Antibody mutations against a bacterial peptidase M15C domain-containing protein

Target sequence: MKLSTKQQIFTLNIAKLILKANEMGILLTFGDAFRTQDQQYLYYKGLTFIKGMLAKVSRKSWTMDGQHLKRLAVDFNHFLNGGADLTYKKEYLQELGDYWESLHPDNRWGGNFKKTIDTPHYEMRD

Starting antibody Fv: VH: EVQLVQSGAEVKKPGASVKVSCKASGYPFIVSTFHWVRQAPGQGLEWIGGIAVANGQTYYRRKFQGRVTMTADTSTSTVYMELSSLRSEDTAVYYCARLRSPGSPPRNNRDYWGQGTLVTVSS VL: DVQVTQSPSSLSASVGDRVTITCRSSQSLDHILIPNTLSWYLHKPGKAPQLLIYDVSKRASGVPDRFSGSGSGTDFTLTISSLQPEDFATYYCLQYLFRPVTFGQGTKVEIK

This is the structural model for those sequences.
Amino acid sequence: MKLSTKQQIFTLNIAKLILKANEMGILLTFGDAFRTQDQQYLYYKGLTFIKGMLAKVSRKSWTMDGQHLKRLAVDFNHFLNGGADLTYKKEYLQELGDYWESLHPDNRWGGNFKKTIDTPHYEMRD
Amino acid sequence: EVQLVQSGAEVKKPGASVKVSCKASGYPFIVSTFHWVRQAPGQGLEWIGGIAVANGQTYYRRKFQGRVTMTADTSTSTVYMELSSLRSEDTAVYYCARLRSPGSPPRNNRDYWGQGTLVTVSS
Amino acid sequence: DVQVTQSPSSLSASVGDRVTITCRSSQSLDHILIPNTLSWYLHKPGKAPQLLIYDVSKRASGVPDRFSGSGSGTDFTLTISSLQPEDFATYYCLQYLFRPVTFGQGTKVEIK
Repeated sequence: MKLSTKQQIFTLNIAKLILKANEMGILLTFGDAFRTQDQQYLYYKGLTFIKGMLAKVSRKSWTMDGQHLKRLAVDFNHFLNGGADLTYKKEYLQELGDYWESLHPDNRWGGNFKKTIDTPHYEMRD
Repeated sequence: EVQLVQSGAEVKKPGASVKVSCKASGYPFIVSTFHWVRQAPGQGLEWIGGIAVANGQTYYRRKFQGRVTMTADTSTSTVYMELSSLRSEDTAVYYCARLRSPGSPPRNNRDYWGQGTLVTVSS
Repeated sequence: DVQVTQSPSSLSASVGDRVTITCRSSQSLDHILIPNTLSWYLHKPGKAPQLLIYDVSKRASGVPDRFSGSGSGTDFTLTISSLQPEDFATYYCLQYLFRPVTFGQGTKVEIK
């Protein structure tokens, strides 16, 4: 399957995910969707910029081949209580994450990852 | 397992209000959507409205707009439906339900309904 | 509001009969993002409604395979291939694409 064809399927499924979240009363804001090579490198090395200077932070990625680089991943911030409460809690987001995985066999929700749980993360693998 | 337990039967006079409770367990309450459905004697099922607990958003069928209020209390995992200005035609069994949503995963491929609450409106 | 109209309003049948109930929506339920948003319910007096079919054609947990659903657009069908004694009840379709969510008026299936 061509990358652009996967991206079209992914984009449509993101629209379905947003509508499902709204039906559940979960308010969303976008986090990362596309990452540049430079942004991925910073995450891979545990680096950030503070006032224009590199600083060490905790490592946020263990690969240079992440799905964000291919525009096949998006992060959402999930808000409860009318937008007042940001949540990362897997049990609150499980239905939404499982819905994402039901939309396509290649879809993965970061809340179901076995090693590092990442509940904001929604992707379509190769 | 998801369970919905409703408050007991009520007898009211015309013009009064009734508040029916529905206590939920077995699923995260804060991310649940609840619906209220009634059946009057000899009539079909009628959807009244619903509430998404996560943001408190309610949606009511137009004929109940202005007479119905749905609320949720996260500290007790309980949703409420209050119907005011009662008339004899409001006599019905009232159900709360957590309906299956489109595309629900296999573990959530069921509806969950309360046992029903009989509300009788008579002079 | 989207109206959903069932036909027939009632029918009489015998055990073993094939039963077909139709549901017509006043607006198309086709939607590119939220497809197949019609369900069928069984309701017996003194009990809560029971989900039979969701998303037009998918059987709910524990529902026997004699129940099937089909349709698209505005026209939908519930079929019971061989009616059993426990199937005498009132059946409702429910559309849940548009708000308000609306039930059909019901079809009562009675023993002949």

The target was a bacterial peptidase M15C domain-containing protein, or possibly one domain of it. The site comprised two helical stretches, Leu12 to Met24 and Glu91 to Ser102, together with loop and strand residues around Gly25 and Leu80. Target residues carry no prefix here, while H: and L: mark the antibody's heavy and light chains, each numbered sequentially. Every structure and outcome reflects a model's prediction of the interface, and none was measured in a laboratory.

In the starting design, CDR-H1 lay against Leu80 and Tyr92, CDR-H2 made backbone hydrogen bonds with Asn81 and Gly82, CDR-H3 formed salt bridges with Glu95 and Asp98, and CDR-L1 rested on the helix bearing Leu12. Each new design was made from, and compared with, the best so far, called the incumbent.

The first design carried H:T33R/H:N55S. H:Thr33 had hydrogen-bonded to the backbone of Glu23, and H:Asn55 had rested against Gly25. Predicted affinity fell. The model could not place the antibody reliably. Arginine may have been too long for a position so near the target's backbone, although its effect could not be separated from the serine's.

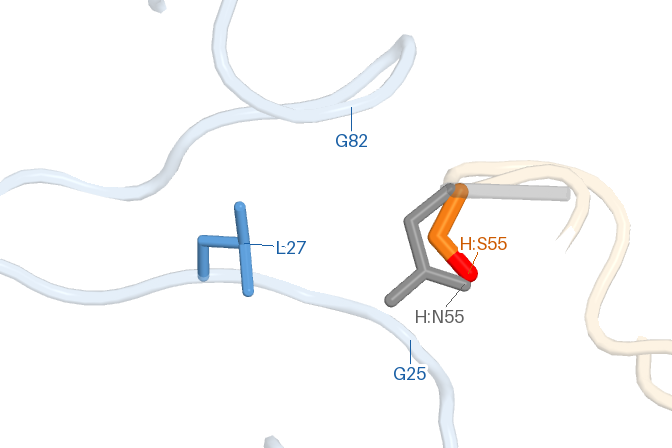
H:N55S with Gly25, Leu27 and Gly82, overlaid on the earlier pose, with the old side chain gray, the new one orange and target residues blue. Only one of the repeated predictions is pictured each time, with dashes for its possible hydrogen bonds; a bond that most other predictions lack is treated as absent in the text.

The second design combined H:S101T/H:N108D/L:Y96K. H:Ser101 had hydrogen-bonded to Lys20, H:Asn108 had grazed Glu95, and L:Tyr96 had made no consistent contact. The modelled interface improved, and this design became the incumbent. H:Thr101 hydrogen-bonded to both Lys20 and Glu95, the other new residues had no stable partners, and H:Pro105 lost its contact with Asp98. Threonine keeps serine's hydroxyl on a more restricted side chain, which may have helped it link the helices, but no mutation was tested alone.

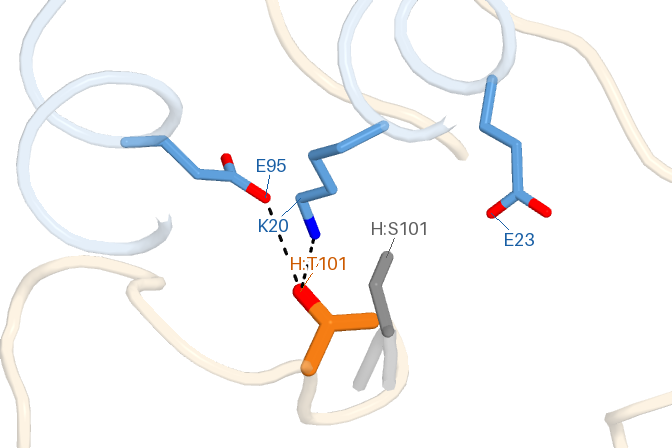
H:S101T with Lys20, Glu23 and Glu95.

Next came H:V31Q/H:Y59A. H:Val31 had packed against Tyr92, whereas H:Tyr59 in CDR-H2 had no regular partner on the target. The design was predicted to bind far worse. No dependable pose emerged. A polar glutamine may have suited the aromatic surface poorly, or removing the tyrosine ring may have disturbed the antibody itself.

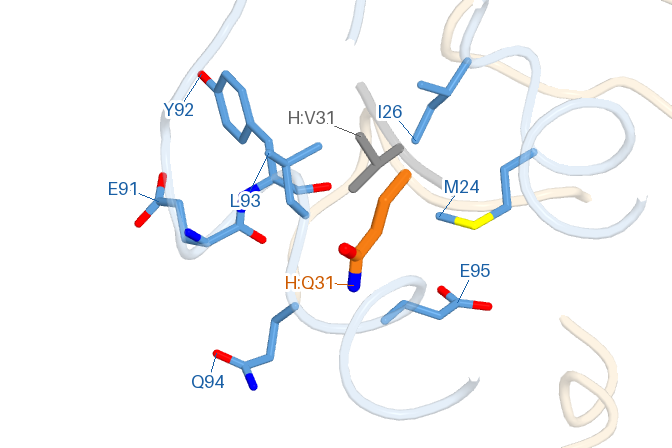
H:V31Q on the earlier pose, with target residues including Met24, Ile26 and Tyr92.

The fourth design made the single mutation H:P102G in CDR-H3, where the proline had leaned on Tyr99. The result was a predicted loss. The antibody's placement became uncertain, suggesting that in this version of the loop the proline supplied useful packing or stiffness, neither of which glycine offers.

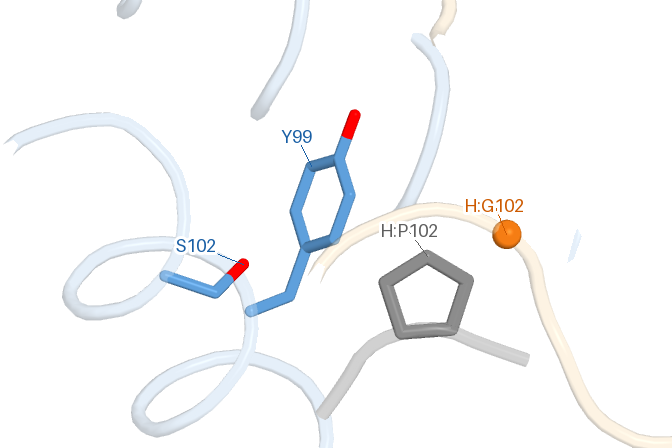
H:P102G on the earlier pose, with Tyr99 and Ser102.

The fifth design paired H:V31W/H:S104H, replacing the valine against Tyr92 and a CDR-H3 serine that had hydrogen-bonded to Glu95. Predicted affinity fell sharply. There was no trustworthy pose from which to read contacts. Both replacements tried for H:Val31 were larger than valine, so limited room was a plausible common cause, though each came with another mutation.

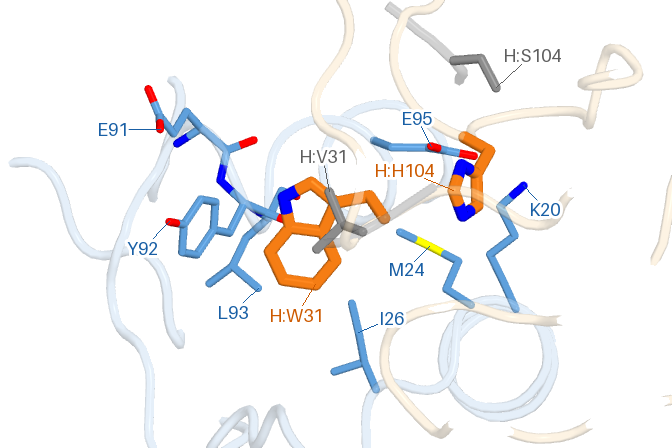
H:V31W/H:S104H on the earlier pose, with target residues including Lys20, Tyr92 and Glu95.

The sixth design carried H:T33V alone. In the incumbent, this CDR-H1 threonine only brushed Glu23 and Met24. Predicted affinity rose, and the mutation was kept. H:Val33 packed against Met24. Valine has nearly the shape of threonine, with a methyl in place of the hydroxyl, so it probably matched the nonpolar methionine better without needing more room.

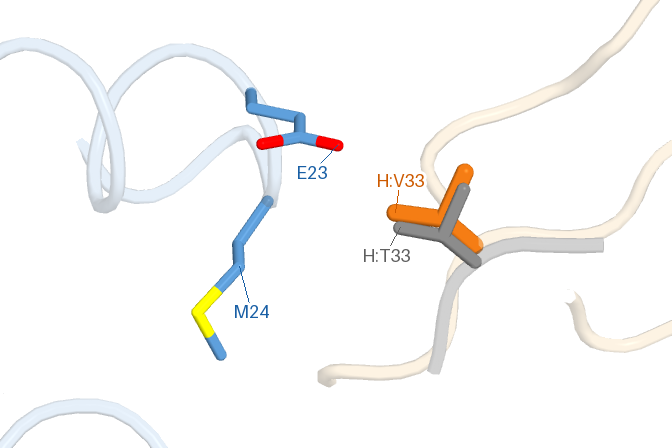
H:T33V with Glu23 and Met24.

The seventh design was H:V33I/L:L33I. H:Val33 had contacted Met24, and L:Leu33 had lain across Leu12, Ala15, Lys16 and Leu19. The modelled interface deteriorated greatly. The model found no convincing pose. Isoleucine added a carbon at the heavy-chain site and moved a branch nearer the backbone at the light-chain site. Either could have spoiled a close fit, even though both residues stayed hydrophobic.

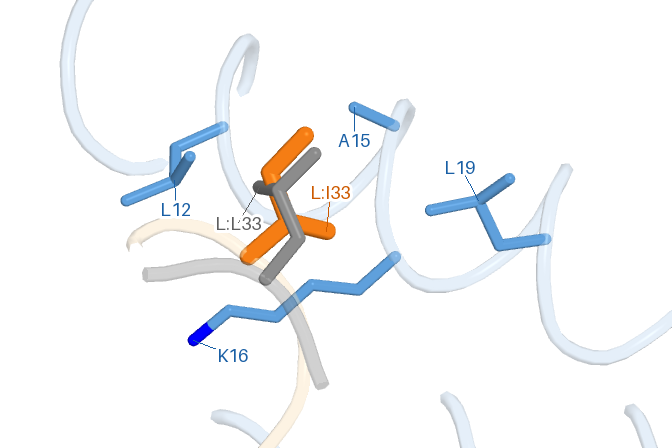
L:L33I with Leu12, Ala15, Lys16 and Leu19.

The eighth design introduced H:R100L/H:P102G into CDR-H3. H:Arg100 had made no lasting contact, and H:Pro102 still lay against Tyr99. This design was predicted to bind better and became the incumbent. H:Leu100 had no stable partner, H:Gly102 only skimmed Lys20 and Tyr99, and H:Thr101 gained packing against Glu23. The new residues' own contacts did not explain the gain. Since H:P102G alone had been a predicted loss, its effect may have depended on the leucine or on the recently acquired H:Val33.

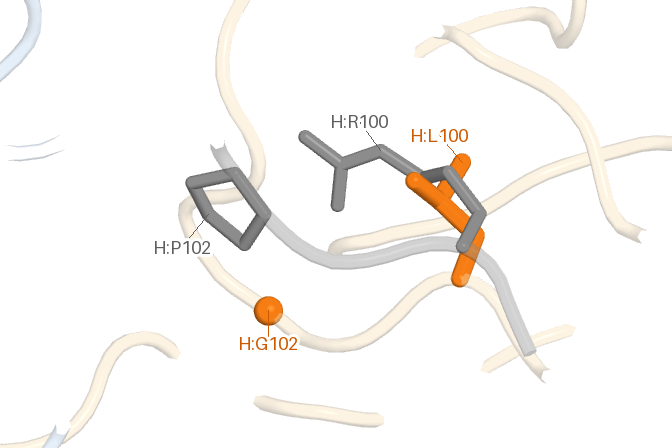
H:R100L/H:P102G with the old antibody laid onto the new pose and no target residue near enough to draw.

The ninth design combined H:R98G/H:G103L/L:I32F. H:Arg98 had formed a salt bridge with Glu95, H:Gly103 had lightly touched Tyr99 and Ser102, and L:Ile32 had grazed Lys16. Predicted affinity was much lower. Neither H:Gly98 nor L:Phe32 held a contact. H:Leu103 packed against Glu23 and made a backbone hydrogen bond to Lys20, which also exchanged its bond with H:Thr101 for one with H:Ser104, while H:Arg107 lost its packing on Asp98. Removing the salt bridge was a likely contributor that the added contacts apparently could not offset.

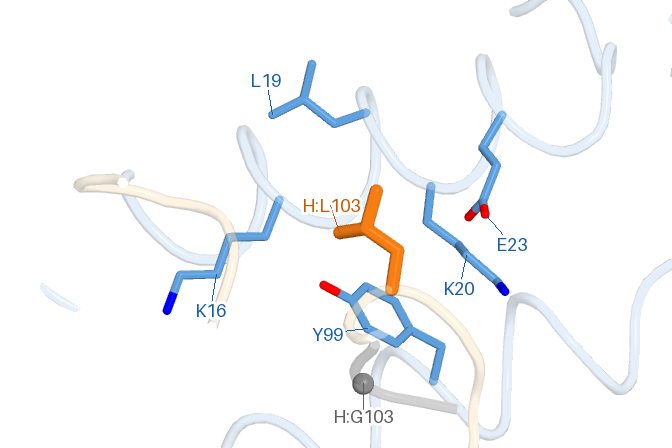
H:G103L with Lys16, Leu19, Lys20, Glu23 and Tyr99.

The tenth design carried H:N55H/L:P35M. H:Asn55 had sat against Gly25, and L:Pro35 in CDR-L1 had just reached Tyr99. A large predicted loss followed. The binding pose was unresolved. A histidine ring may have fitted poorly against the Gly25 loop, or losing the proline may have loosened CDR-L1.

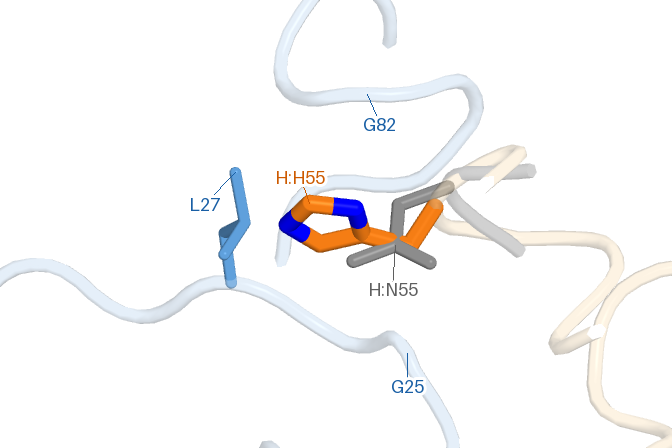
H:N55H with Gly25, Leu27 and Gly82.

The eleventh design, H:R110F/L:P100T, changed residues in CDR-H3 and CDR-L3 that had no persistent contact with the target. Predicted affinity was higher, and both mutations entered the incumbent. Neither new residue engaged the target, but the pose shifted. H:Tyr27 now packed against Glu95, H:Ala52 against Met24, and H:Thr101 against Lys20 in place of its hydrogen bond there. H:Pro28 lost contact with Glu91, and H:Val31 with Ile26. The benefit was presumably indirect, perhaps arising from altered loop shape.

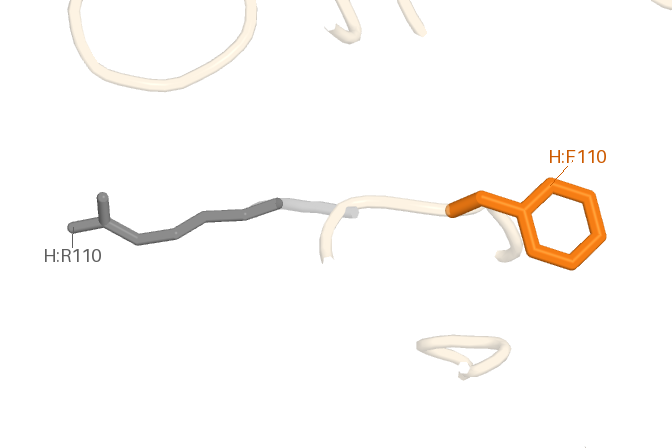
H:R110F with the old antibody laid onto the new pose and no target residue near enough to draw.

The twelfth design was H:Y27F/H:A54E. H:Tyr27 had packed against Glu95, while H:Ala54 had touched Gly25 and paired its backbone with those of Asn81 and Gly82. The modelled interface deteriorated severely. No reliable arrangement of the complex was found. Backbone pairing requires a close approach, which a long, charged glutamate may have obstructed, although loss of the tyrosine hydroxyl could also have mattered.

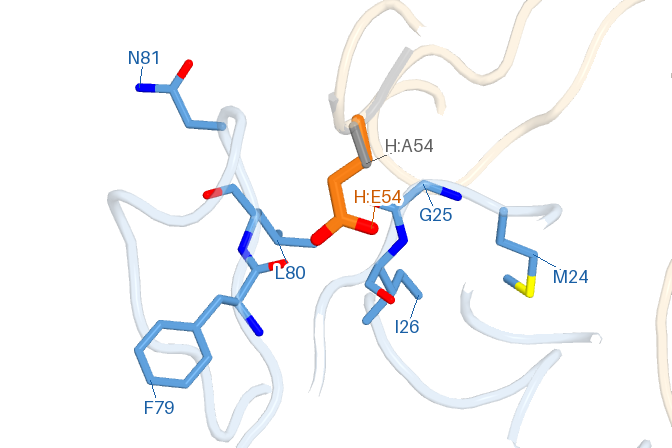
H:A54E on the earlier pose, with target residues including Gly25, Leu80 and Asn81.

The thirteenth design, H:L100R/H:G102P, restored two starting residues. H:Leu100 had by now come to graze Glu95, and H:Gly102 to brush Glu95, Asp98 and Tyr99. Predicted affinity was essentially unchanged, so the incumbent stayed. H:Arg100 formed salt bridges with Glu23 and Glu95 but lay near the positive Lys20, and H:Pro102 had no steady partner. Packing was lost between H:Ala52 and Met24, H:Thr101 and Lys20, and H:Pro106 and Ser102. The new attractions may have been cancelled by repulsion and poorer packing.

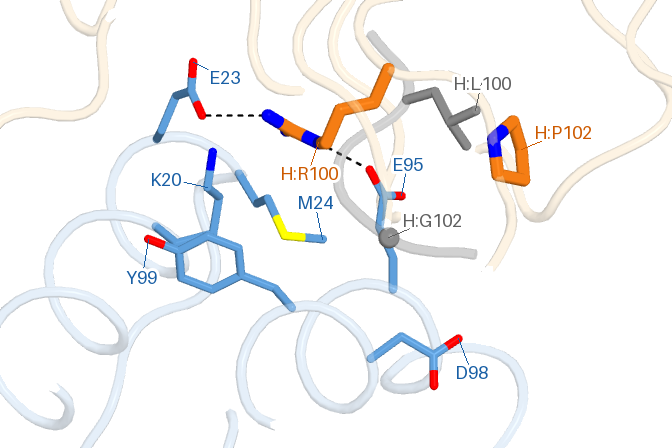
H:L100R/H:G102P with target residues including Lys20, Glu23, Glu95 and Tyr99.

The fourteenth design made the single mutation H:A52G in CDR-H2, where the alanine had rested against Met24. It was predicted to bind worse. H:Gly52 scarcely reached Glu23 and Met24, although H:Pro28 regained Glu91. The alanine's methyl probably supplied useful nonpolar contact, and glycine may also have made the loop more flexible.

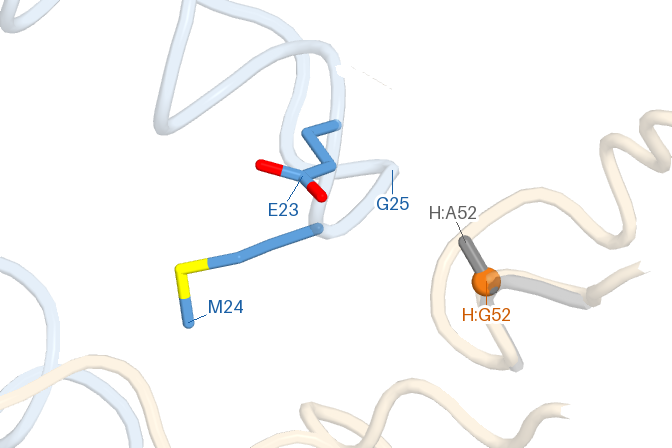
H:A52G with Glu23, Met24 and Gly25.

The eleventh design was therefore the best overall, and it was predicted to bind far better than the start, with a confidently modelled interface. It carried H:T33V/H:R100L/H:S101T/H:P102G/H:N108D/H:R110F/L:Y96K/L:P100T.

Final antibody Fv: VH: EVQLVQSGAEVKKPGASVKVSCKASGYPFIVSVFHWVRQAPGQGLEWIGGIAVANGQTYYRRKFQGRVTMTADTSTSTVYMELSSLRSEDTAVYYCARLLTGGSPPRDNFDYWGQGTLVTVSS VL: DVQVTQSPSSLSASVGDRVTITCRSSQSLDHILIPNTLSWYLHKPGKAPQLLIYDVSKRASGVPDRFSGSGSGTDFTLTISSLQPEDFATYYCLQKLFRTVTFGQGTKVEIK

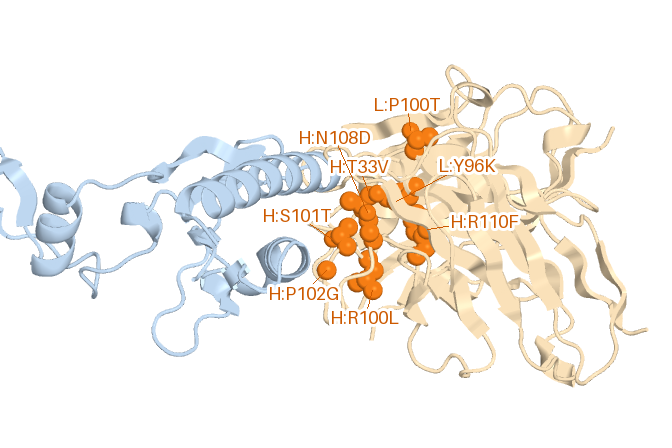
The final complex, with the target pale blue, the antibody pale orange and side chains that differ from the start as orange spheres.

The predictions favored compact nonpolar side chains against the target's hydrophobic surface. The clearest evidence came from single mutations, which supported H:Val33 and H:Ala52 against Met24. In the final model H:Pro28, H:Ile30 and H:Val31 covered the patch formed by Tyr92 and Leu80, L:Ile32 and L:Leu33 covered Leu12, and L:Phe98 reached Leu19. H:Ala54 and H:Asn55 lay against Gly25, with the small alanine's backbone bonded to Asn81 and Gly82.

At the charged part of the site, the favored design offered complementary partners: H:Arg98 for Glu95, H:Asp108 and the packing of H:Thr101 for Lys20, and L:Lys96 for Glu23. The salt bridges of H:Asp108 and L:Lys96 were not evident when those residues were introduced, and each also lay near a like charge, so added charge here should be weighed against both Lys20 and Glu23.

The predictions argued against trimming H:Ala52 to glycine. More tentatively, because the mutations came in combinations, they disfavored enlarging H:Val31, H:Val33 or H:Ala54, replacing H:Asn55 or L:Leu33, and removing H:Arg98. Preferences at heavy-chain positions 100 and 102 varied with the surrounding sequence, so those residues are best judged together with the rest of the design.